The starting design, an 85-residue minibinder, lay with its third helix against the target, a bacterial mandelate racemase/muconate lactonizing enzyme C-terminal domain-containing protein. All structures and binding outcomes described here were computed; none came from an assay.

Target sequence: MKIVDVKVTLVKRIILVRVYTDEGIVGIGECSGMNGPVVRSVVEESLRPLLTGENPLEIERLWEKMYVSTYKIRGQSQSIGISGVDIALWDILGKALNTPVYQLLGGCYREKIRMYASSVPRELKDAGKSAEMAARCVEAGFSALKVKVGTRWGFDDLPDLAVQSVRAIREAIGPGVELMVDANSAYTAHTAIRMGRRFEDYDIFHFEEPAPFHDLGAMAQVAAALDVPVAGGEQDHTRYRFREILEQGAADIIQCDVIKAGGLSECKKIAAMADAFGRPVTPHNTNQTVGMAATLHFLASTPNCRYSQECTILPGQRPDPARDELLTEPFRVVNGYLEAPKGPGLGVTLNEEILKRYGT

Starting design: MEKVIELSKEFVRKHGSEEEREYFIKELNEVKTLDDLLDVFEDIFYYNNALYIRLIPFLVELTGKEVDLSDSFSSPDYQTVEELV

A model of the two together, with the target as the first chain:
């Protein structure tokens, strides 16, 4: 079996990778959304020439070839491109063996995956609107949810409604629902510690990215000072960076993103390292289509993904036909749970009419 | 709202690629609500973040609206769209 082509299709903000073989098997993957034309250039200009003519079943060899051969473009855009290709290679292997990807990744450690509703938006003017959205998520069957707080790179941008919003949400959802708080790098370490202690009064489950994601020292300082676990890693890539995060204690909960951090291959290695440090894994996941499928196969097969897992499929979300119909069988959250698809490979099929209508 | 839509189309025509013009002008033509406008701005931001970041000051200047730009380098939010309209 040989790779004959690698193509990127942009479906609005969704970045699809397809790896074509000489035996009629086509693997599908997804790259993290942002600047799709830049990611297309990485995949089609830098990675495709390395992959054409290669055996797609040699997943580890091809991962290393992609990573080493593009060392001068090392960074998140490189890792995003590699992630989409890696996922597509696992899809090919699963299709070739008529087996779901989670089985090839070690089996079905969990069949039902508990999801958390992500995210209740931050309030700038009115804490009541966030509380209403949170209540609707619970009514839809979610037993866990996350709220956004602060302003990215805002560094003590006060007054801040974060504490008011967290209080209003806790009051609306009651004590039995898990509540996570995500600052998206809003605070200095000192402010994050002060804010985090206020959030602890409301029994939050984790405090996510409280300080700038590039500052592992600040992240570690916050994690050491608070009783609540600090979550992080959504803007980090490769086992080499995650080794630094783990060694420095920069996060208590590891949030490697399957479509950013290096794909299924790399995230399984990151999860194994996290497990050796006693750290649970809760991947960053804003995907609802191919990236959701890949993430669910990772979650199904990974023992230390024991907490609730990120889901943006929320009650009352705005209709988007490009997203909602991209898969012939869209994901539907049932009582706050999802399952990994059981079909061969990723177990999902692209709707060709959606690709024709919205794809570029 | 119609002014913001037309100005956004003008900006995309002038500064967007051929694909961006075809794609986002079609999406802007379908806007009926503030939530629709937010969705299109998010699509622009995630497709080409620089195009969105440049669009917002252009709209503020030409509408004369008072818009809180304290989070101006970040993704679109409902408050920004509401203030522009």
């Amino acid at each position: 079996m040989k790779i004959v082509d690698v193509k990127v299709t942009l479906v609005k903000r969704i970045i699809l990778v397809r790896v074509y073989t000489d035996e009629g098997i086509v693997g599908i993957g997804e790259c993290s959304g942002m600047n799709g034309p830049v990611v297309r250039s990485v995949v089609e200009e830098s990675l495709r020439p390395l992959l054409t003519g290669e055996n797609p079943l040699e997943i580890e060899r091809l991962w290393e070839k992609m990573y080493v051969s593009t060392y001068k473009i090392r960074g998140q855009s490189q890792s995003i491109g590699i992630s989409g290709v890696d996922i597509a290679l696992w899809d090919i292997l699963g299709k070739a063996l008529n087996t779901p990807v989670y089985q090839l990744l070690g089996g079905c450690y969990r069949e039902k995956i508990r999801m958390y509703a992500s995210s209740v938006p931050r309030e700038l003017k009115d804490a009541g609107k966030s509380a209403e959205m949170a209540a609707r998520c619970v009514e839809a069957g979610f037993s866990a949810l996350k709220v956004k707080v602060g302003t990215r790179w805002g560094f003590d941008d006060l007054p801040d409604l974060a504490v008011q919003s967290v209080r209003a949400i806790r009051e609306a959802i009651g004590p039995g629902v898990e509540l996570m708080v995500d600052a998206n790098s809003a605070y200095t370490a000192h402010t994050a510690i002060r804010m985090g202690r206020r959030f602890e009064d409301y029994d939050i489950f984790h405090f996510e990215e409280p300080a700038p994601f590039h500052d592992l020292g600040a992240m570690a300082q916050v994690a050491a000072a608070l009783d609540v676990p600090v979550a992080g890693g959504e803007q980090d890539h490769t086992r080499y960076r995650f080794r630094e995060i783990l060694e420095q204690g920069a996060a208590d909960i590891i949030q490697c993103d399957v479509i950013k951090a290096g794909g299924l291959s790399e995230c399984k290695k990151i999860a194994a390292m996290a497990d050796a440090f006693g750290r649970p894994v809760t991947p960053h996941n804003t995907n609802q289509t191919v990236g959701m499928a890949a993430t669910l196969h990772f979650l199904a097969s990974t023992p230390n993904c024991r907490y609730s897992q990120e889901c943006t499929i929320l009650p009352g979300q705005r209709p988007d036909p490009a997203r909602d119909e991209l898969l012939t069988e869209p994901f539907r959250v049932v009582n706050g749970y999802l399952e990994a698809p059981k079909g061969p490979g990723l177990g999902v099929t692209l709707n060709e009419e959606i690709l024709k209508r919205y794809g570029t | 709202m119609e002014k913001v839509i037309e100005l956004s189309k003008e900006f995309v025509r002038k500064h967007g690629s051929e694909e961006e013009r075809e794609y986002f002008i079609k999406e802007l033509n379908e806007v009926k609500t503030l939530d629709d406008l937010l969705d299109v701005f998010e699509d622009i931001f995630y497709y080409n973040n620089a195009l969105y970041i440049r669009l917002i000051p252009f709209l503020v200047e030409l509408t004369g609206k008072e818009v809180d730009l304290s989070d101006s380098f970040s993704s679109p939010d409902y408050q920004t769209v509401e203030e522009l309209v």

On that helix, Phe45, Tyr46 and Tyr47 covered a patch formed by target Leu10, Met34 and Pro37, while Asp39, Glu42 and Asp43 made salt bridges among target Lys12, Arg13 and Arg318. A binder loop carrying Asp71 reached target Arg122.

Trial 1, p.Thr33Val + p.Asp43Gly, replaced a loop threonine with no stable contact and the aspartate paired with target Lys12 and Arg13. Predicted binding held about steady, and the starting design remained the baseline. Neither new residue engaged the target, suggesting that those salt bridges were dispensable.

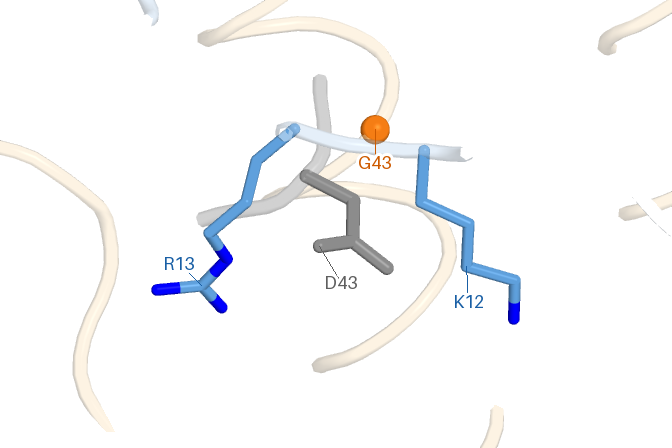
The p.Asp43Gly site beside target Lys12 and Arg13, with old side chains gray, new ones orange and target residues blue. Here and below, any dashes link polar atoms that lie close in one sampled model; the text counts only contacts that most of the models share.

Trial 2, p.Ser74Tyr + p.Glu83Phe, altered a loop serine grazing target Arg152 and a fifth-helix glutamate paired with target Lys125. In this variant, the modelled hold on the target was weaker. Neither ring found a lasting partner, so a charge pair was apparently surrendered for nothing.

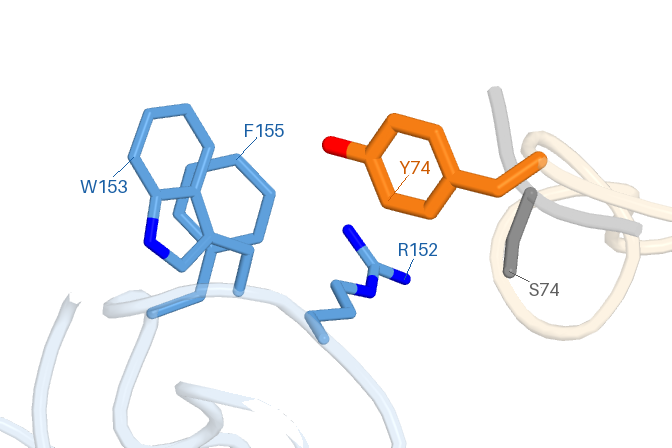
Substitution p.Ser74Tyr near target Arg152, Trp153 and Phe155.

Trial 3, p.Asp43Val + p.Asp71Thr, revisited binder Asp43 and removed the loop aspartate that met target Arg122 and Thr151. The computed verdict was reduced binding. Val43 rested on target Lys12, Thr71 lost contact and the pose shifted. Since glycine had been tolerated at position 43, either valine's branching or the loss of Asp71 may have been responsible.

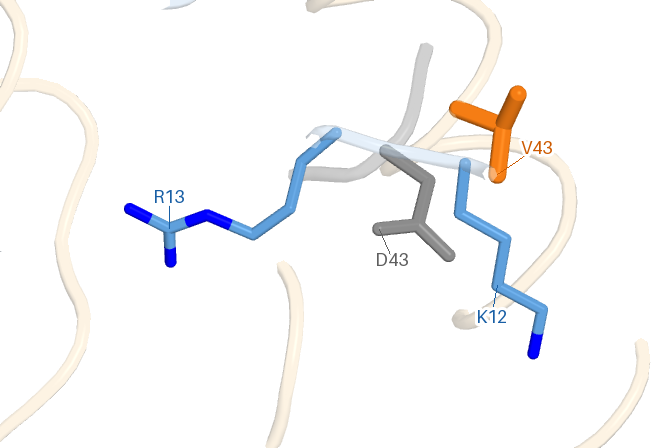
Substitution p.Asp43Val beside target Lys12 and Arg13.

Trial 4, p.Asp77Tyr + p.Tyr78Asp, exchanged two residues where the fifth helix began, neither in regular contact with the target. Following the exchange, predicted binding was reduced. The new residues were equally detached, leaving the result unexplained by contacts.

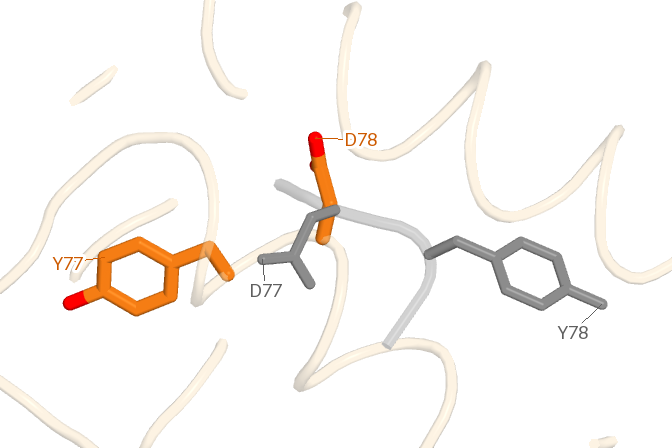
Substitutions p.Asp77Tyr + p.Tyr78Asp, with the old binder overlaid on the new pose and no target residue near enough to draw.

Trial 5, p.Lys26Gln + p.Glu27Lys + p.Gln79Ala, changed a lysine without a partner, a glutamate brushing target Lys12 and a glutamine lying against target Leu124. In the model, the binder appeared no better or worse, and the baseline stood. None of the replacements held a contact, so Gln79's packing probably contributed little.

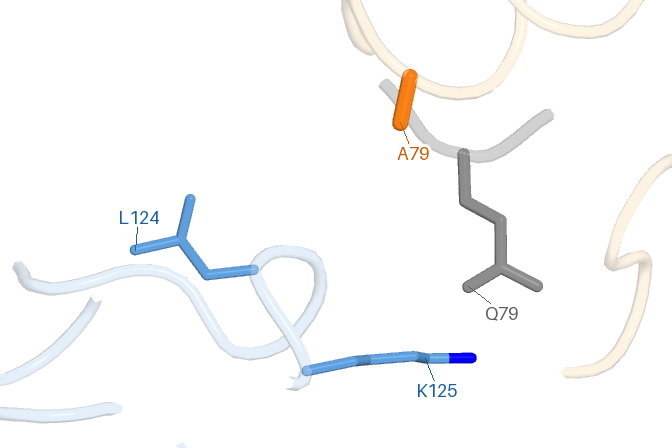
Substitution p.Gln79Ala near target Leu124 and Lys125.

Trial 6, p.Tyr23Glu + p.Asn48Thr, replaced a second-helix tyrosine skimming target Lys12 and Tyr358 and a loop asparagine skimming target Asn35. Given these substitutions, the binder was expected to bind far worse. No reliable pose emerged. Binder Asn48 may have shaped the turn after the third helix, but its role was not isolated.

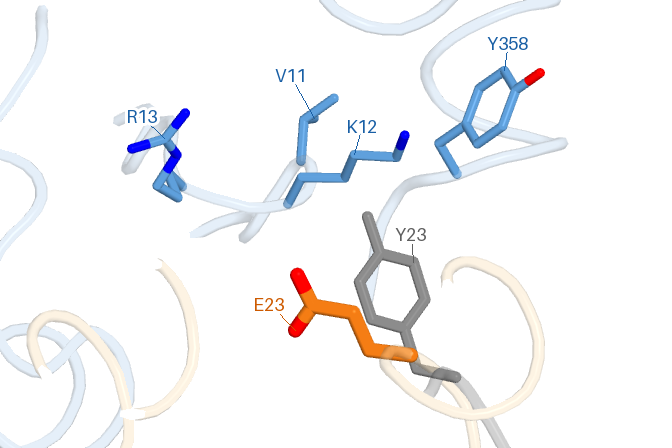
Substitution p.Tyr23Glu with target Lys12, Arg13 and Tyr358.

Trial 7, p.Glu19Val + p.Asp39Pro + p.Glu42Lys + p.Tyr47Val, removed the acidic partners of target Arg40, Arg318 and Arg13, along with the ring on target Leu10 and Pro37. Computed binding was far lower. Those salt bridges vanished, and Val47 met target Arg13 instead of the hydrophobic patch. Lost charge pairing, lost packing and a proline within a helix could all have contributed.

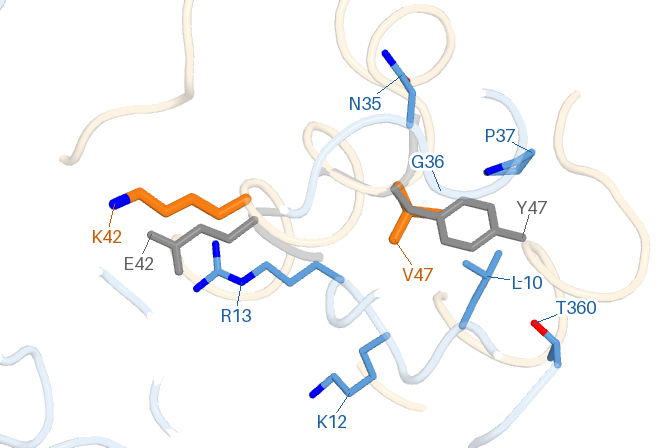
Substitutions p.Glu42Lys + p.Tyr47Val among target Leu10, Arg13 and Pro37.

Trial 8, p.Asp43Glu + p.Asn48Pro + p.Ser70Ala, lengthened the acid facing target Lys12 and Arg13, replaced the asparagine near target Asn35, and trimmed a serine grazing target Thr151 and Asp157. This variant's predicted hold was much weaker. The binder could not be placed with confidence, as in trial 6, which strengthened the suspicion that its Asn48 mattered.

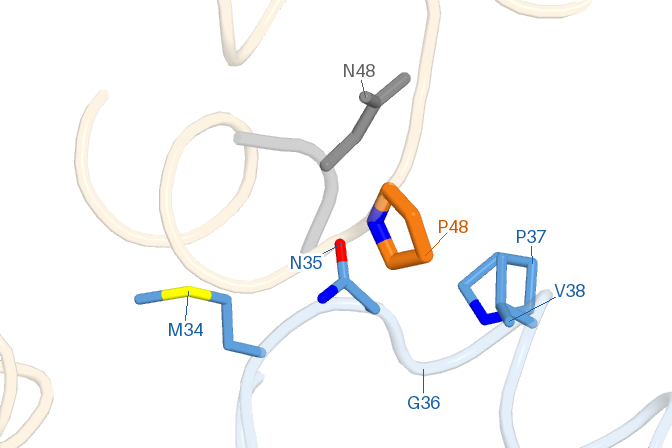
Substitution p.Asn48Pro beside target Met34 through Val38.

Trial 9, p.Tyr46Phe + p.Tyr47Phe + p.Asn49Ile + p.Asp71Gly, removed hydroxyls from the rings covering target Leu10, Arg13, Met34 and Pro37, and replaced the partners of target Asn35 and Arg122. The model's verdict was reduced binding. Both rings kept their contacts, but Ile49 traded hydrogen bonds for packing against target Met34, and Gly71 was disengaged. These polar losses seemed the likelier cause.

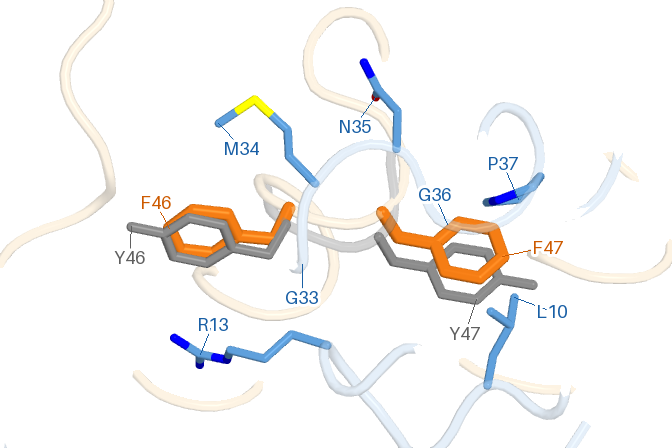
Substitutions p.Tyr46Phe + p.Tyr47Phe with target Leu10, Arg13, Met34 and Pro37.

Trial 10, p.Tyr47Phe + p.Ser70Thr, modified the ring on target Leu10 and Pro37 and the serine near target Thr151 and Asp157. Following these substitutions, predicted binding was enhanced, and both entered the baseline. Phe47 retained its packing, whereas Thr70 had no persistent contact. A less polar ring plausibly suited the hydrophobic patch, although an effect of threonine on the loop could not be excluded.

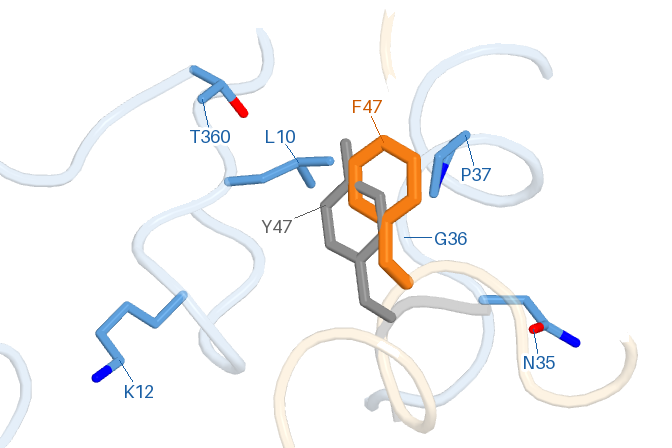
Substitution p.Tyr47Phe against target Leu10 and Pro37.

Trial 11, p.Tyr23Asp + p.Asp35Glu + p.Glu42Thr, changed residues that now lay against target Thr360, Arg318 and Arg13, respectively; binder Glu42 also bridged both arginines. The modelled binder appeared to bind about as well, and the baseline was retained. Asp23 lost contact, while Glu35 and Thr42 still packed. A new salt bridge from binder Asp36 to target Arg318 may have offset those lost.

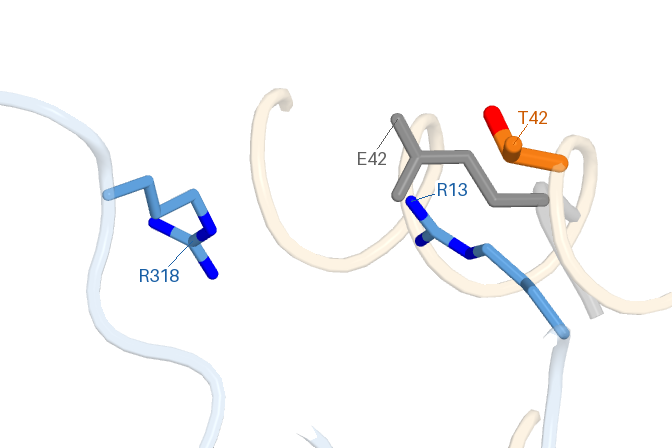
Substitution p.Glu42Thr near target Arg13 and Arg318.

Trial 12, p.Asp35Ser + p.Asp43Phe + p.Tyr46Phe + p.Asp71Arg, altered the ring on target Arg13 and Met34 and removed acids near target Arg318, Lys12 and Arg122. So modified, the binder was expected to bind worse. Every replacement found packing, but binder Asp43's salt bridges and a hydrogen bond from binder Asn49 to target Asn35 disappeared. A less acidic face probably suited this basic surface poorly.

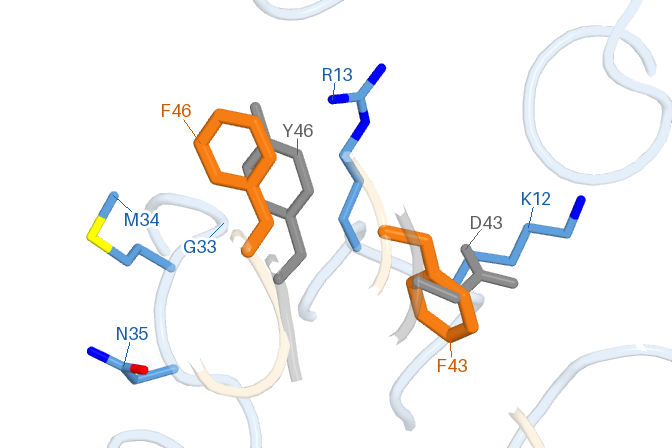
Substitutions p.Asp43Phe + p.Tyr46Phe with target Lys12, Arg13 and Met34.

Trial 13, p.Tyr46Leu + p.Asn49Thr, replaced two residues that touched target Met34 and hydrogen-bonded to target Asn35. Predicted binding was lower. The bonds to Asn35 survived, but neither replacement covered Met34, and a backbone bond to target Gly36 was lost. The smaller side chains apparently fitted this patch less fully.

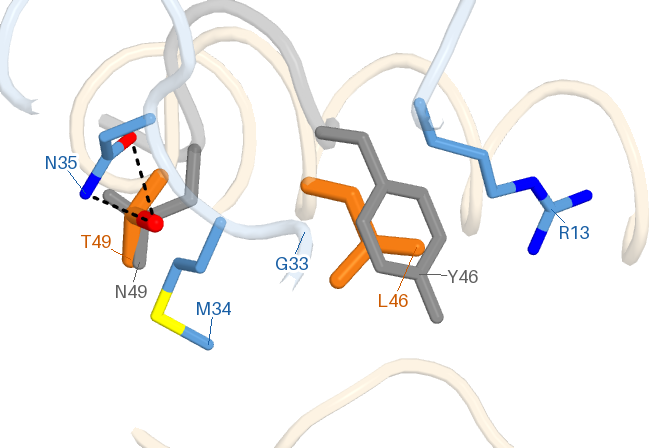
Substitutions p.Tyr46Leu + p.Asn49Thr with target Arg13, Met34 and Asn35.

Trial 14, p.Tyr23Lys + p.Ser74Asp + p.Thr80Ala, changed the tyrosine on target Thr360, the serine grazing target Arg152 and an unengaged fifth-helix threonine. In this variant, the computed hold was stronger, and all three were carried forward. Lys23 only brushed Thr360 and Ala80 stayed free, but Asp74 formed salt bridges with target Arg122, Lys148 and Arg152. That basic cluster likely welcomed a carboxylate where tyrosine had found no purchase.

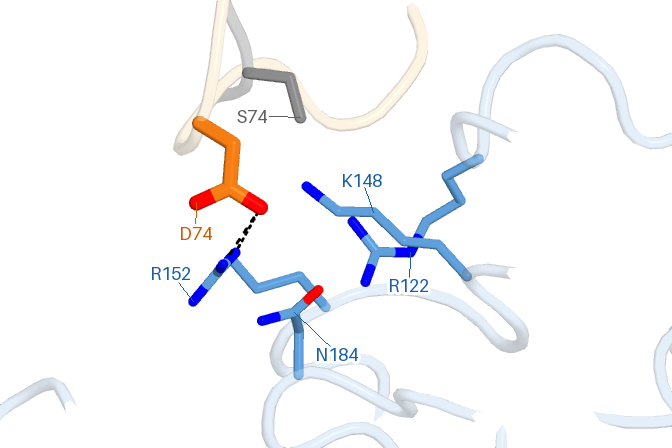
Substitution p.Ser74Asp among target Arg122, Lys148 and Arg152, with the old binder overlaid on the new pose.

Trial 15, p.Ser17Thr + p.Leu38Tyr + p.Phe73Tyr + p.Ser75Glu, replaced two unengaged loop serines, a leucine skimming target Arg318 and a ring on target Arg152 and Trp153. The predicted verdict was improved binding, and all four were kept. Tyr38 lay against target Arg318, Tyr73 moved onto target Arg122 and Thr151, and Thr17 remained free. Glu75 took over target Arg152 from binder Asp74, which also lost target Lys148, while binder Asp68 gained a bridge to target Lys125. Added packing and redistributed charge pairs may have shared the credit.

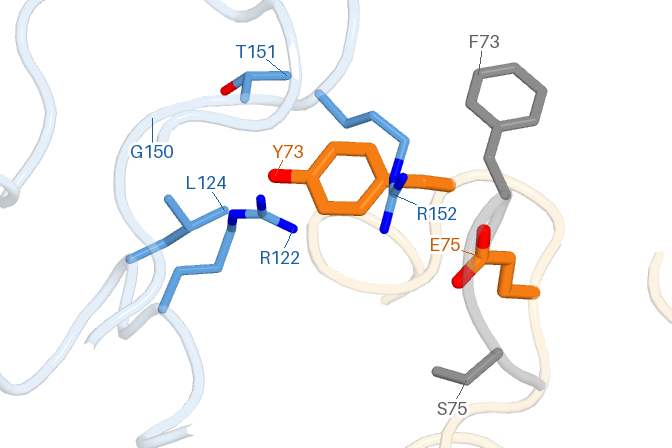
Substitutions p.Phe73Tyr + p.Ser75Glu near target Arg122, Thr151 and Arg152, with the old binder overlaid on the new pose.

The best design combined trials 10, 14 and 15 and was predicted, with a confidently modelled interface, to bind far better than the start.

Final design: MEKVIELSKEFVRKHGTEEEREKFIKELNEVKTLDDLYDVFEDIFYFNNALYIRLIPFLVELTGKEVDLTDSYDEPDYQAVEELV

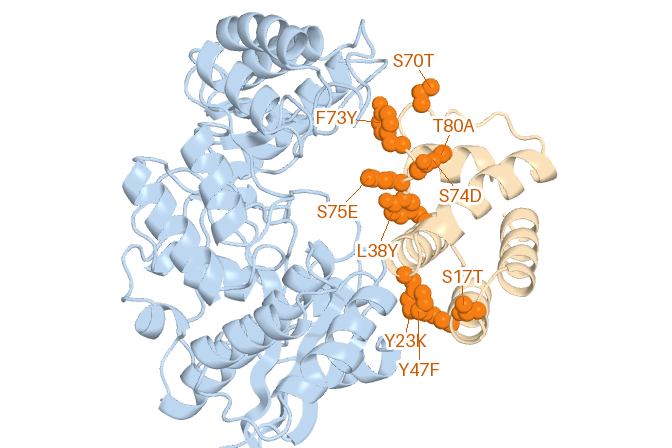
The final complex, with the target pale blue, the binder pale orange and side chains differing from the start as orange spheres.

Overall, the predictions favored an aromatic center flanked by acids. Binder Phe45 and Tyr46 covered target Met34, Phe47 covered target Leu10 and Pro37, and Asn49 and the Tyr46 backbone hydrogen-bonded to target Asn35. Tyrosines at binder positions 38 and 73 packed against target arginines, while carboxylates at 19, 27, 39, 42, 43, 68 and 75 met the basic surroundings, although those at 42 and 43 were each dispensable in one variant. The predictions disfavored variants that replaced Asn48, Asn49 or Asp71, put aliphatic residues at 46 or 47, introduced proline in or just after the third helix, or removed several acids at once, though each such change came with other substitutions.